Designing a minibinder against a GNAT family acetyltransferase

The surface this binder covers belongs to a GNAT family acetyltransferase from Bacilli. It combines a nonpolar patch of proline, isoleucine, alanine and phenylalanine with negatively charged glutamates, contributed by a helix and a nearby loop. The binder, 77 residues long, meets it with two helices and a loop. All structures and binding changes here are computed from predicted interfaces rather than measured.

Target sequence: MSNYTIIDLNQQPHLIPSAAQWFSQKWQIPAEAYQASMQEMLTSENHVPHWWVCLNKQQDIVAGVGVIDNDFHNRADLTPNLCALYVEPTFRHQGLAGILLTTVGDFLANSGFKKLYLLTDHTTFYERYDWEFLTMVTTEEQSCARIYQKQLRQ

Starting binder: MHVRYRVSRRFLAWIKQYARRKARRDGGYVIRARWRDRNGEVRIEAFRVDREAAEFVAELAGYYATSAESEVEVSRA

Computed backbone of the complex, before any changes:
């Protein structure tokens, strides 16, 4: 339980360059794109975008997650979007994904959001965390994907 | 400035979304995205933006340019 630290990158912006590189490696989008989003986080009035990483005791990034307005799909009205959730394979099955999902949900609820959306190719993974399937959408890469929604506590 | 680069489909998707957020009617520059859809048809989407957004996309697209079919063009309006 105490083997991991969840870092809000808005509170530790010196980690932004290494986090941007880490996300870039996992998702194959230029690191500068992640860095630009994280820089926007630093001045955001509505708390979106927002980014977190998880550090192990060796201070390595082992998981991460973000929230953005739209995760590259054709339903701009389904906003904001949890995105880029990733846990390094050797650190999986230890509850990190659930901790990150809870962290994001609590943050957005405290920021005044009522709903959160998620785009995924998974069929059942997020249902274990009380996400509900909402609809199929078309991505910017012209594929079909699933949107899940979660009602945030008030 | 007038530059044109081939970029991956995933990076172009990011460029389009970035440009959409930065779009403004009084912008002095245009970011133009060109790609081939799943039916083989050429699609074009253009965004009027300010100089800062145009320079950022131009510099980044130049750095990450590839031999892919998708393309971004940045020019003065």
């Amino acid at each position: 339980m105490s083997n991991y630290t969840i870092i809000d990158l808005n509170q530790q912006p010196h980690l932004i360059p290494s986090a941007a590189q880490w996300f870039s490696q996992k998702w194959q989008i230029p690191a500068e794109a992640y860095q630009a989003s994280m820089q926007e986080m630093l001045t955001s009035e509505n708390h979106v975008p927002h980014w977190w990483v998880c550090l192990n005791k060796q201070q390595d990034i082992v998981a991460g997650v973000g929230v953005i307005d739209n995760d590259f799909h054709n339903r701009a009205d389904l906003t904001p979007n949890l995105c880029a959730l990733y846990v390094e394979p050797t650190f999986r099955h230890q509850g990190l994904a659930g901790i990150l999902l809870t962290t994001v949900g609590d943050f957005l609820a405290n920021s005044g959001f009522k709903k959160l959306y998620l785009l995924t190719d998974h069929t059942t993974f997020y249902e274990r965390y009380d996400w509900e399937f909402l609809t199929m959408v078309t991505t910017e890469e012209q594929s079909c994907a699933r949107i899940y929604q979660k009602q945030l506590r008030q | 400035m007038h530059v044109r680069y081939r970029v991956s489909r995933r990076f172009l998707a990011w460029i389009k979304q970035y440009a959409r957020r930065k779009a403004r009617r009084d912008g002095g520059y245009v970011i133009r995205a060109r790609w081939r859809d799943r039916n083989g048809e050429v699609r074009i989407e253009a965004f009027r933006v300010d100089r800062e957004a145009a320079e950022f996309v131009a510099e980044l697209a130049g750095y990450y340019a590839t031999s892919a079919e998708s393309e971004v063009e940045v020019s003065r309006a």

Each candidate makes substitutions in the incumbent, the best design so far, and is compared with it. Residues belong to the binder unless marked as the target's.

Q: A13, on the first helix, rests against target E140, while K22 has no lasting contact. What does A13W+K22D do?

A: The candidate scores far below the incumbent and cannot be placed reliably on the target. Tryptophan may be too bulky for the space alanine occupies, though the charge reversal at position 22 could also contribute.

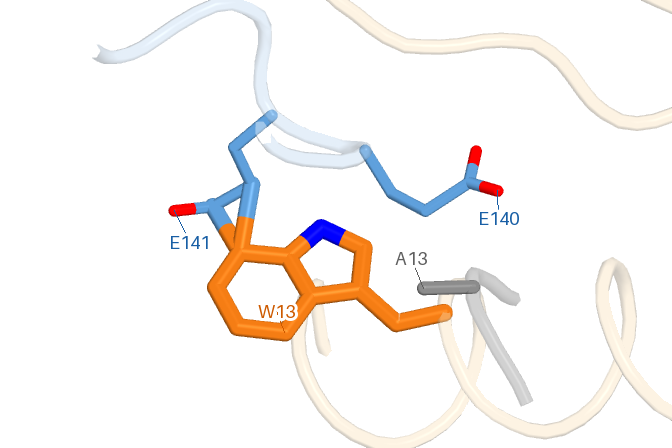
A13W beside target E140 and E141, with the old side chain in gray, the new one in orange and target residues in blue. In every panel, a dashed line is a polar contact in that particular model; the text goes by what most predictions agree on, which may be fewer bonds.

Q: Loop residue R38 hydrogen bonds to target Q142, and F56, on the second helix, lies against target A36. How does R38H+F56R fare?

A: It is predicted to destabilize the complex severely, leaving no dependable binding arrangement. Putting a charge against a nonpolar alanine is a plausible cost, but it cannot be separated from the effect of shortening the loop side chain.

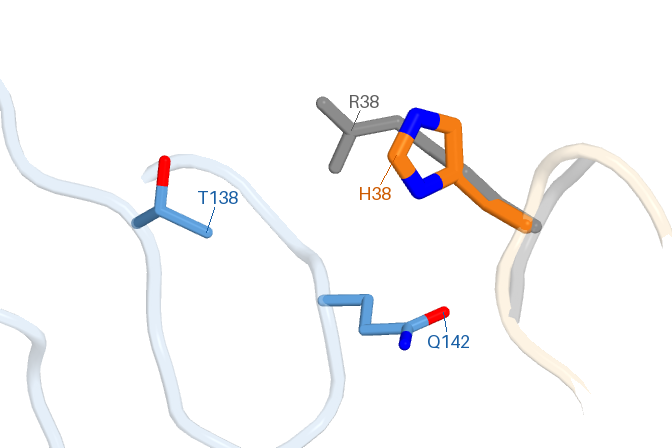
R38H near target T138 and Q142, with the variant laid onto the earlier design's pose.

Q: Q17 sits against target N70 and F72. Y64 touches target P30 and hydrogen bonds to target E32. What happens with Q17R+Y64H?

A: The pair comes out far behind in the prediction, and its position on the target is uncertain. Contacts on both helices are altered at once, so this candidate alone cannot show which substitution is responsible.

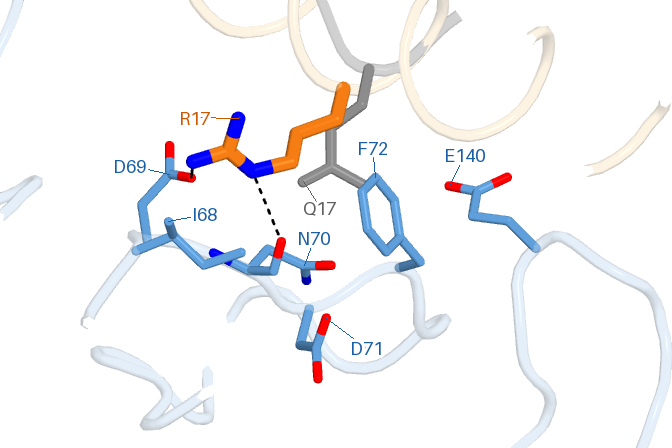
Q17R with target residues including D69, N70 and F72.

Q: What about A13E+Y64Q, which replaces the alanine beside target E140 and the tyrosine on target P30 and E32?

A: It is predicted to be very harmful, and no trustworthy pose emerges. Glutamate at position 13 may repel target E140 or, like tryptophan, crowd it. Glutamine at position 64 also gives up a ring that covers the proline.

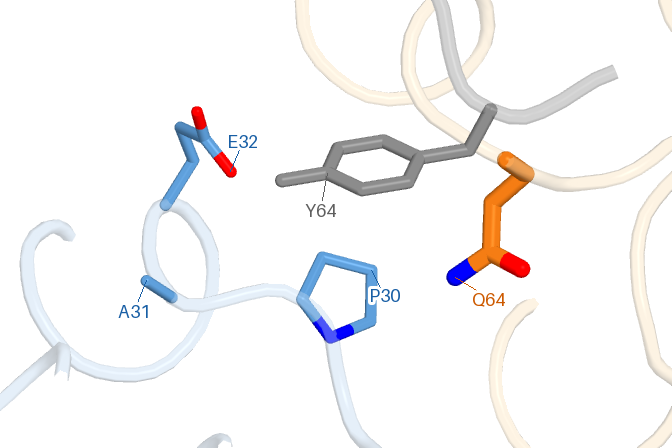
Y64Q beside target P30, A31 and E32.

Q: R9 hydrogen bonds to the backbone of target E141, and F11 leans on target P30. Where does R9A+F11L land?

A: It scores above the incumbent and takes its place. A9 only grazes target E141, L11 keeps the proline contact, and W14 now also reaches target A36. Leucine may let the helix settle more snugly, although either substitution could account for the gain.

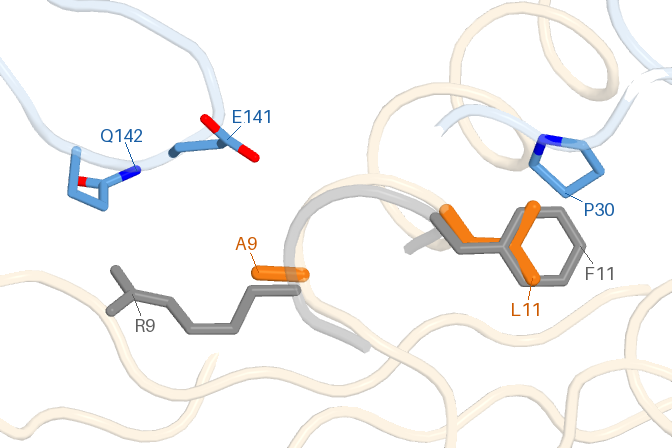
R9A+F11L with target P30, E141 and Q142.

Q: R10 hydrogen bonds to the backbone of target W27, lies along target I29 and forms a salt bridge with target E141. K22 just brushes target E40. What follows from R10A+K22Y?

A: The candidate falls far behind in the prediction, with no clear docking position. Alanine can supply neither arginine's reach nor its charge, which is a likely explanation, though K22Y is not tested separately.

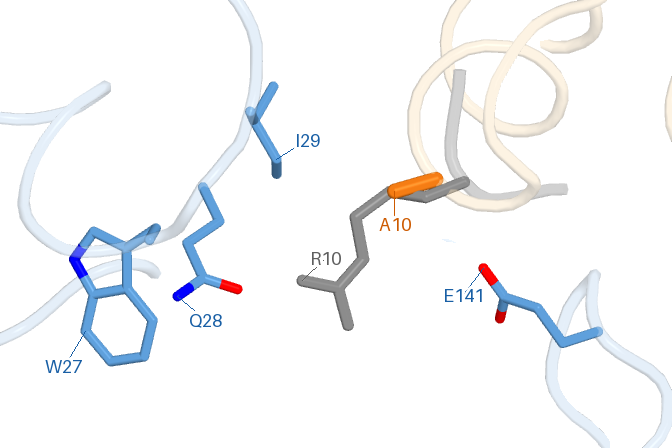
R10A with target W27, Q28, I29 and E141.

Q: W14 covers target A33, A36 and F72, and R21 pairs with the charge of target E40. How does W14V+R21Y compare?

A: It scores far lower, and the modelled placement is unreliable. Valine is probably too small to span the nonpolar patch, and tyrosine cannot form the salt bridge. Either loss could matter.

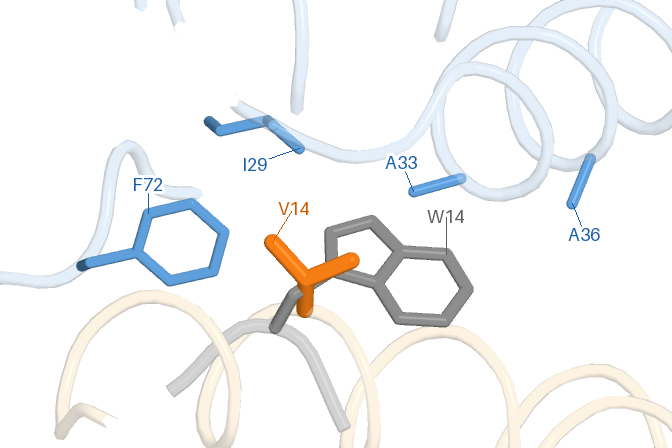
W14V against target I29, A33, A36 and F72.

Q: D50 sits in a loop with no regular target partner, while Y64 still meets target P30 and E32. What is the effect of D50G+Y64H?

A: It is predicted to stabilize the complex, and both substitutions carry forward. H64 keeps the proline contact and the hydrogen bond to target E32 with a smaller ring. G50 stays off the interface, so the contacts do not explain the gain, though glycine might relax the loop. Since histidine is tolerated here, suspicion for the Q17R+Y64H result shifts toward Q17R.

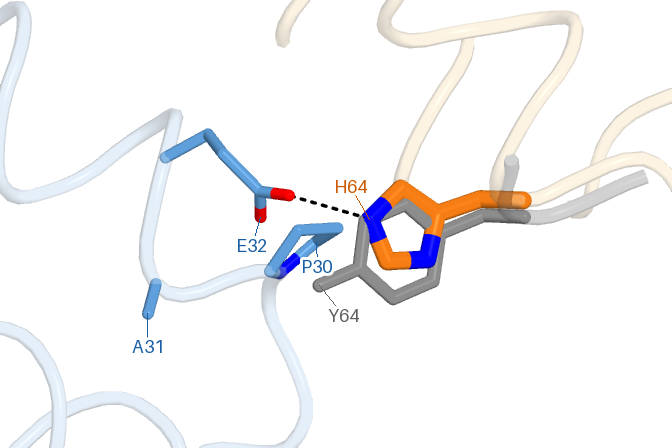
Y64H beside target P30, A31 and E32.

Q: R10 engages target W27, I29 and E141, and H64 engages target P30 and E32. What does R10A+H64F bring?

A: The prediction puts it far behind, without a settled pose. Phenylalanine cannot make histidine's hydrogen bond. R10A has now accompanied a large drop alongside different substitutions, which suggests that the arginine matters.

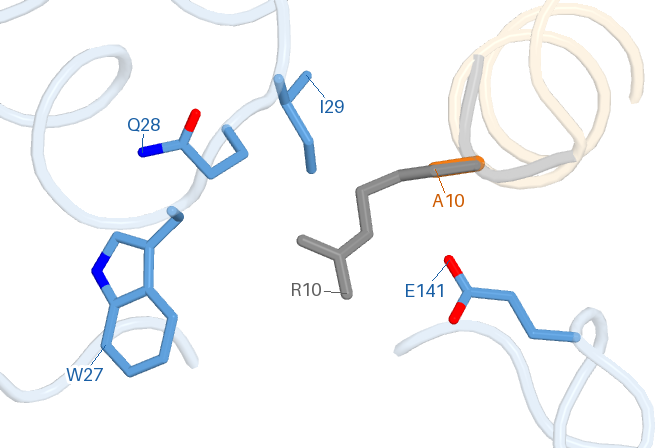
R10A near target W27, Q28, I29 and E141, with the variant superimposed on the earlier design's pose.

Q: A9 now has no consistent contact, and Y63 only skims target E32. How does A9R+Y63K do?

A: It comes out ahead in the prediction and becomes the incumbent. The restored R9 hydrogen bonds to the backbone of target E140, and K63 forms a salt bridge with target E32. Both add positive charge beside acidic residues, a likely benefit that cannot be assigned to just one.

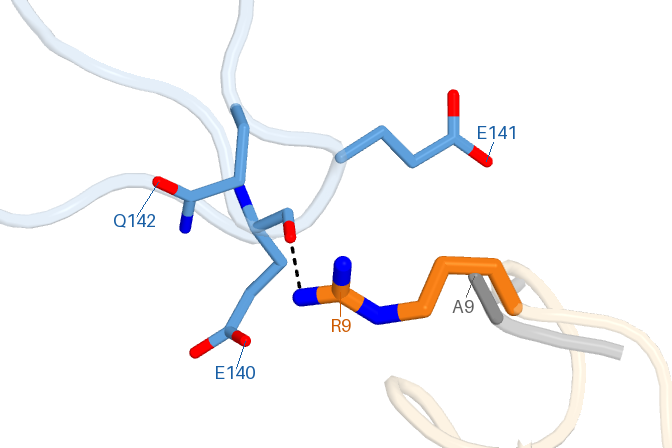
A9R with target E140, E141 and Q142.

Q: R9 and R38 hydrogen bond to the target backbone at E140 and Q142, respectively. What happens with R9M+R38L?

A: The pair is predicted to be harmless, scoring about level, and the incumbent stays. M9 makes only glancing contact with target E140 and E141, while L38 still rests on target Q142. These arginines' hydrogen bonds appear dispensable, hinting that K63 matters more to the previous gain.

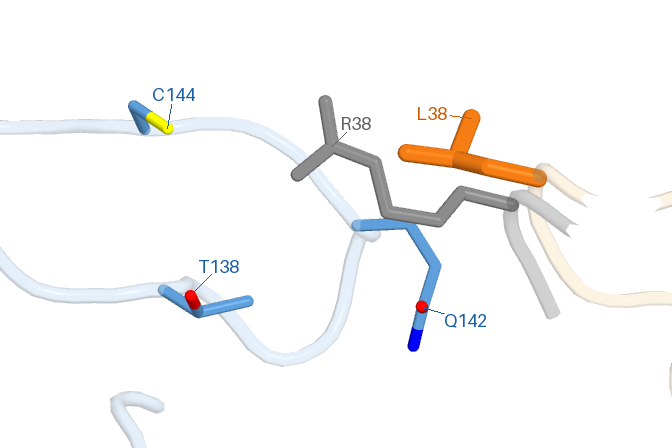
R38L beside target T138, Q142 and C144.

Q: D37, on the second strand, lightly touches target Q142, and F56 covers target A36. Where does D37G+F56E rank?

A: It scores far below the incumbent, and no convincing complex is modelled. As with F56R, a charged side chain replaces a nonpolar contact, suggesting that neither charge suits this spot. Glycine could also weaken the strand.

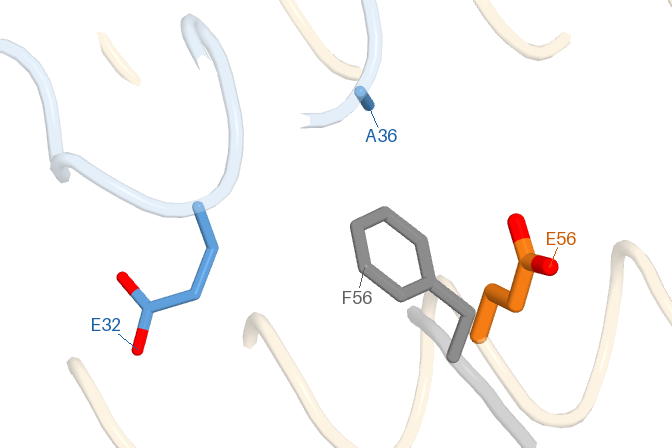
F56E near target E32 and A36.

Q: H2 and A46 lie on strands, and neither keeps contact with the target. What does H2R+A46E change?

A: The predicted outcome is about the same, so the incumbent remains. Neither new side chain engages the target, which probably explains the indifference.

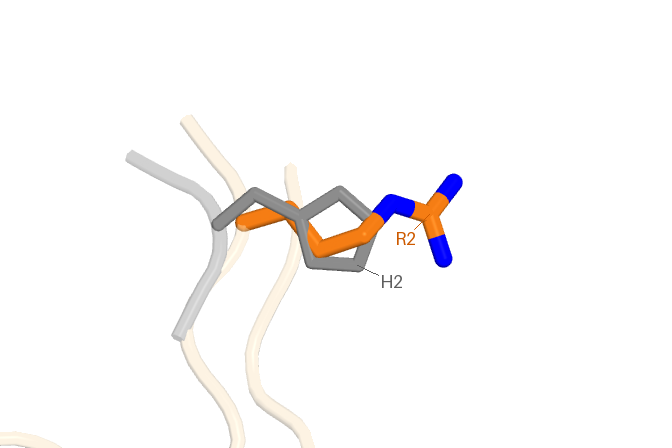
H2R, with no target residue close enough to draw.

Q: R10 spans target W27, I29 and E141. Q17 hydrogen bonds to the backbone of target N70 and touches target F72. How does R10Y+Q17R fare?

A: It is predicted to destabilize the complex greatly. Y10 lies against target Q28 and E141 but lacks arginine's hydrogen bond and salt bridge. R17 touches target I68 and F72 and, along with R21, forms a salt bridge to target D69, while the bond to target N70 disappears. The new contacts apparently cannot repay those lost, and both positions remain suspects.

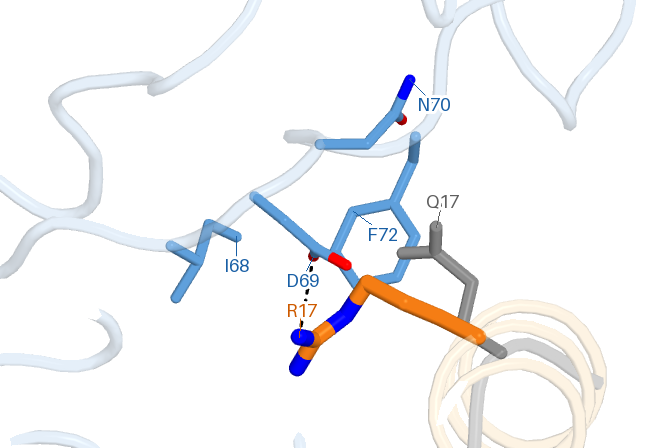
Q17R among target I68, D69, N70 and F72.

Q: D37 is at the fringe of target Q142, and H64 sits on target P30 while bonding to target E32. What comes of D37E+H64D?

A: It is predicted to be harmful and is set aside. E37 makes fuller contact with target Q142 and A13 reaches target F72, but D64 loses its hold on the target. Aspartate has no ring to cover the proline and is probably repelled by target E32.

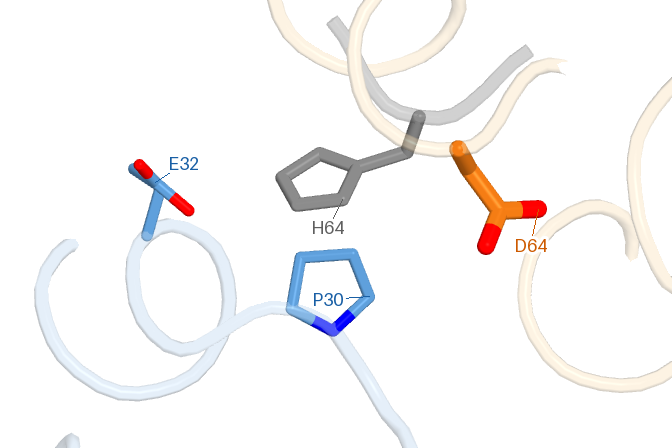
H64D beside target P30 and E32.

Q: Q17 meets target N70 and F72, while F47, on the third strand, has no persistent contact. What does Q17N+F47Y do?

A: It scores about even with the incumbent, which is kept. N17 preserves the backbone hydrogen bond and the contact with target F72, Y47 stays clear, and L60 no longer rests on target E32. A shorter neutral amide seems sufficient at position 17.

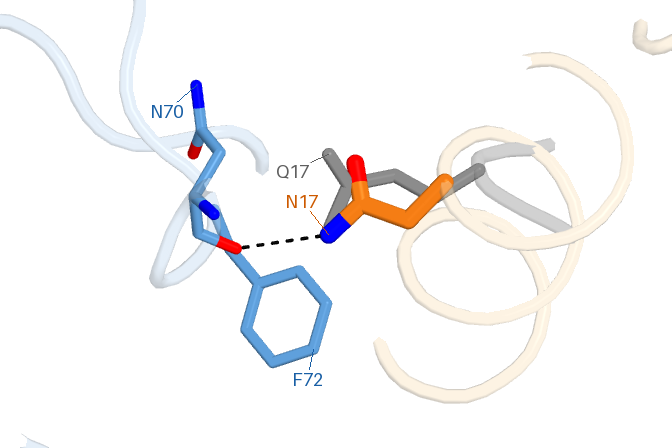
Q17N with target N70 and F72.

The best design overall is the incumbent established by A9R+Y63K. It differs from the start by F11L+D50G+Y63K+Y64H, scores far above it, and has a confidently predicted interface.

Final binder: MHVRYRVSRRLLAWIKQYARRKARRDGGYVIRARWRDRNGEVRIEAFRVGREAAEFVAELAGKHATSAESEVEVSRA

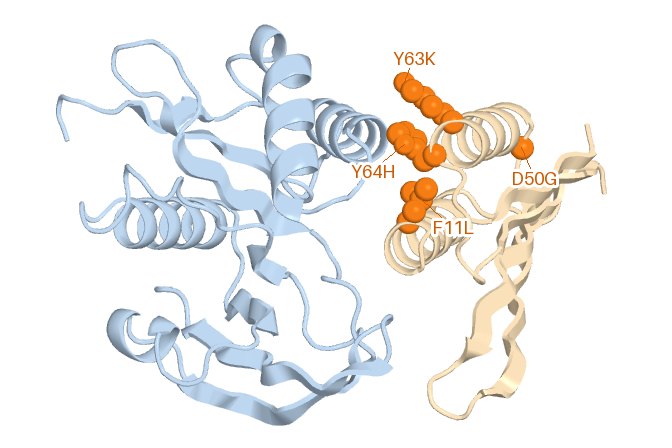
The whole final complex, with the target in pale blue, the binder in pale orange and side chains that differ from the start as orange spheres.

The predictions favor a binder that covers this target's nonpolar patch and offers positive charges to its glutamates, though paired substitutions make each position's role an inference. The patch suits a large aromatic W14 over target A33, A36 and F72, a nonpolar F56 on target A36, and L11 and L60 against target P30. Among the charges, R10 has the strongest support, linking target W27, I29 and E141. K16, R21 and K63 pair with target E140, E40 and E32, respectively.

The favored designs also keep a small residue at position 13, a neutral amide at 17 and a ring capable of hydrogen bonding at 64, while positions 9 and 38 are more forgiving. The predictions argue against replacing R10, shrinking W14, enlarging A13, putting arginine at 17 or either charge at 56, and placing an acidic side chain opposite target E32 or E140.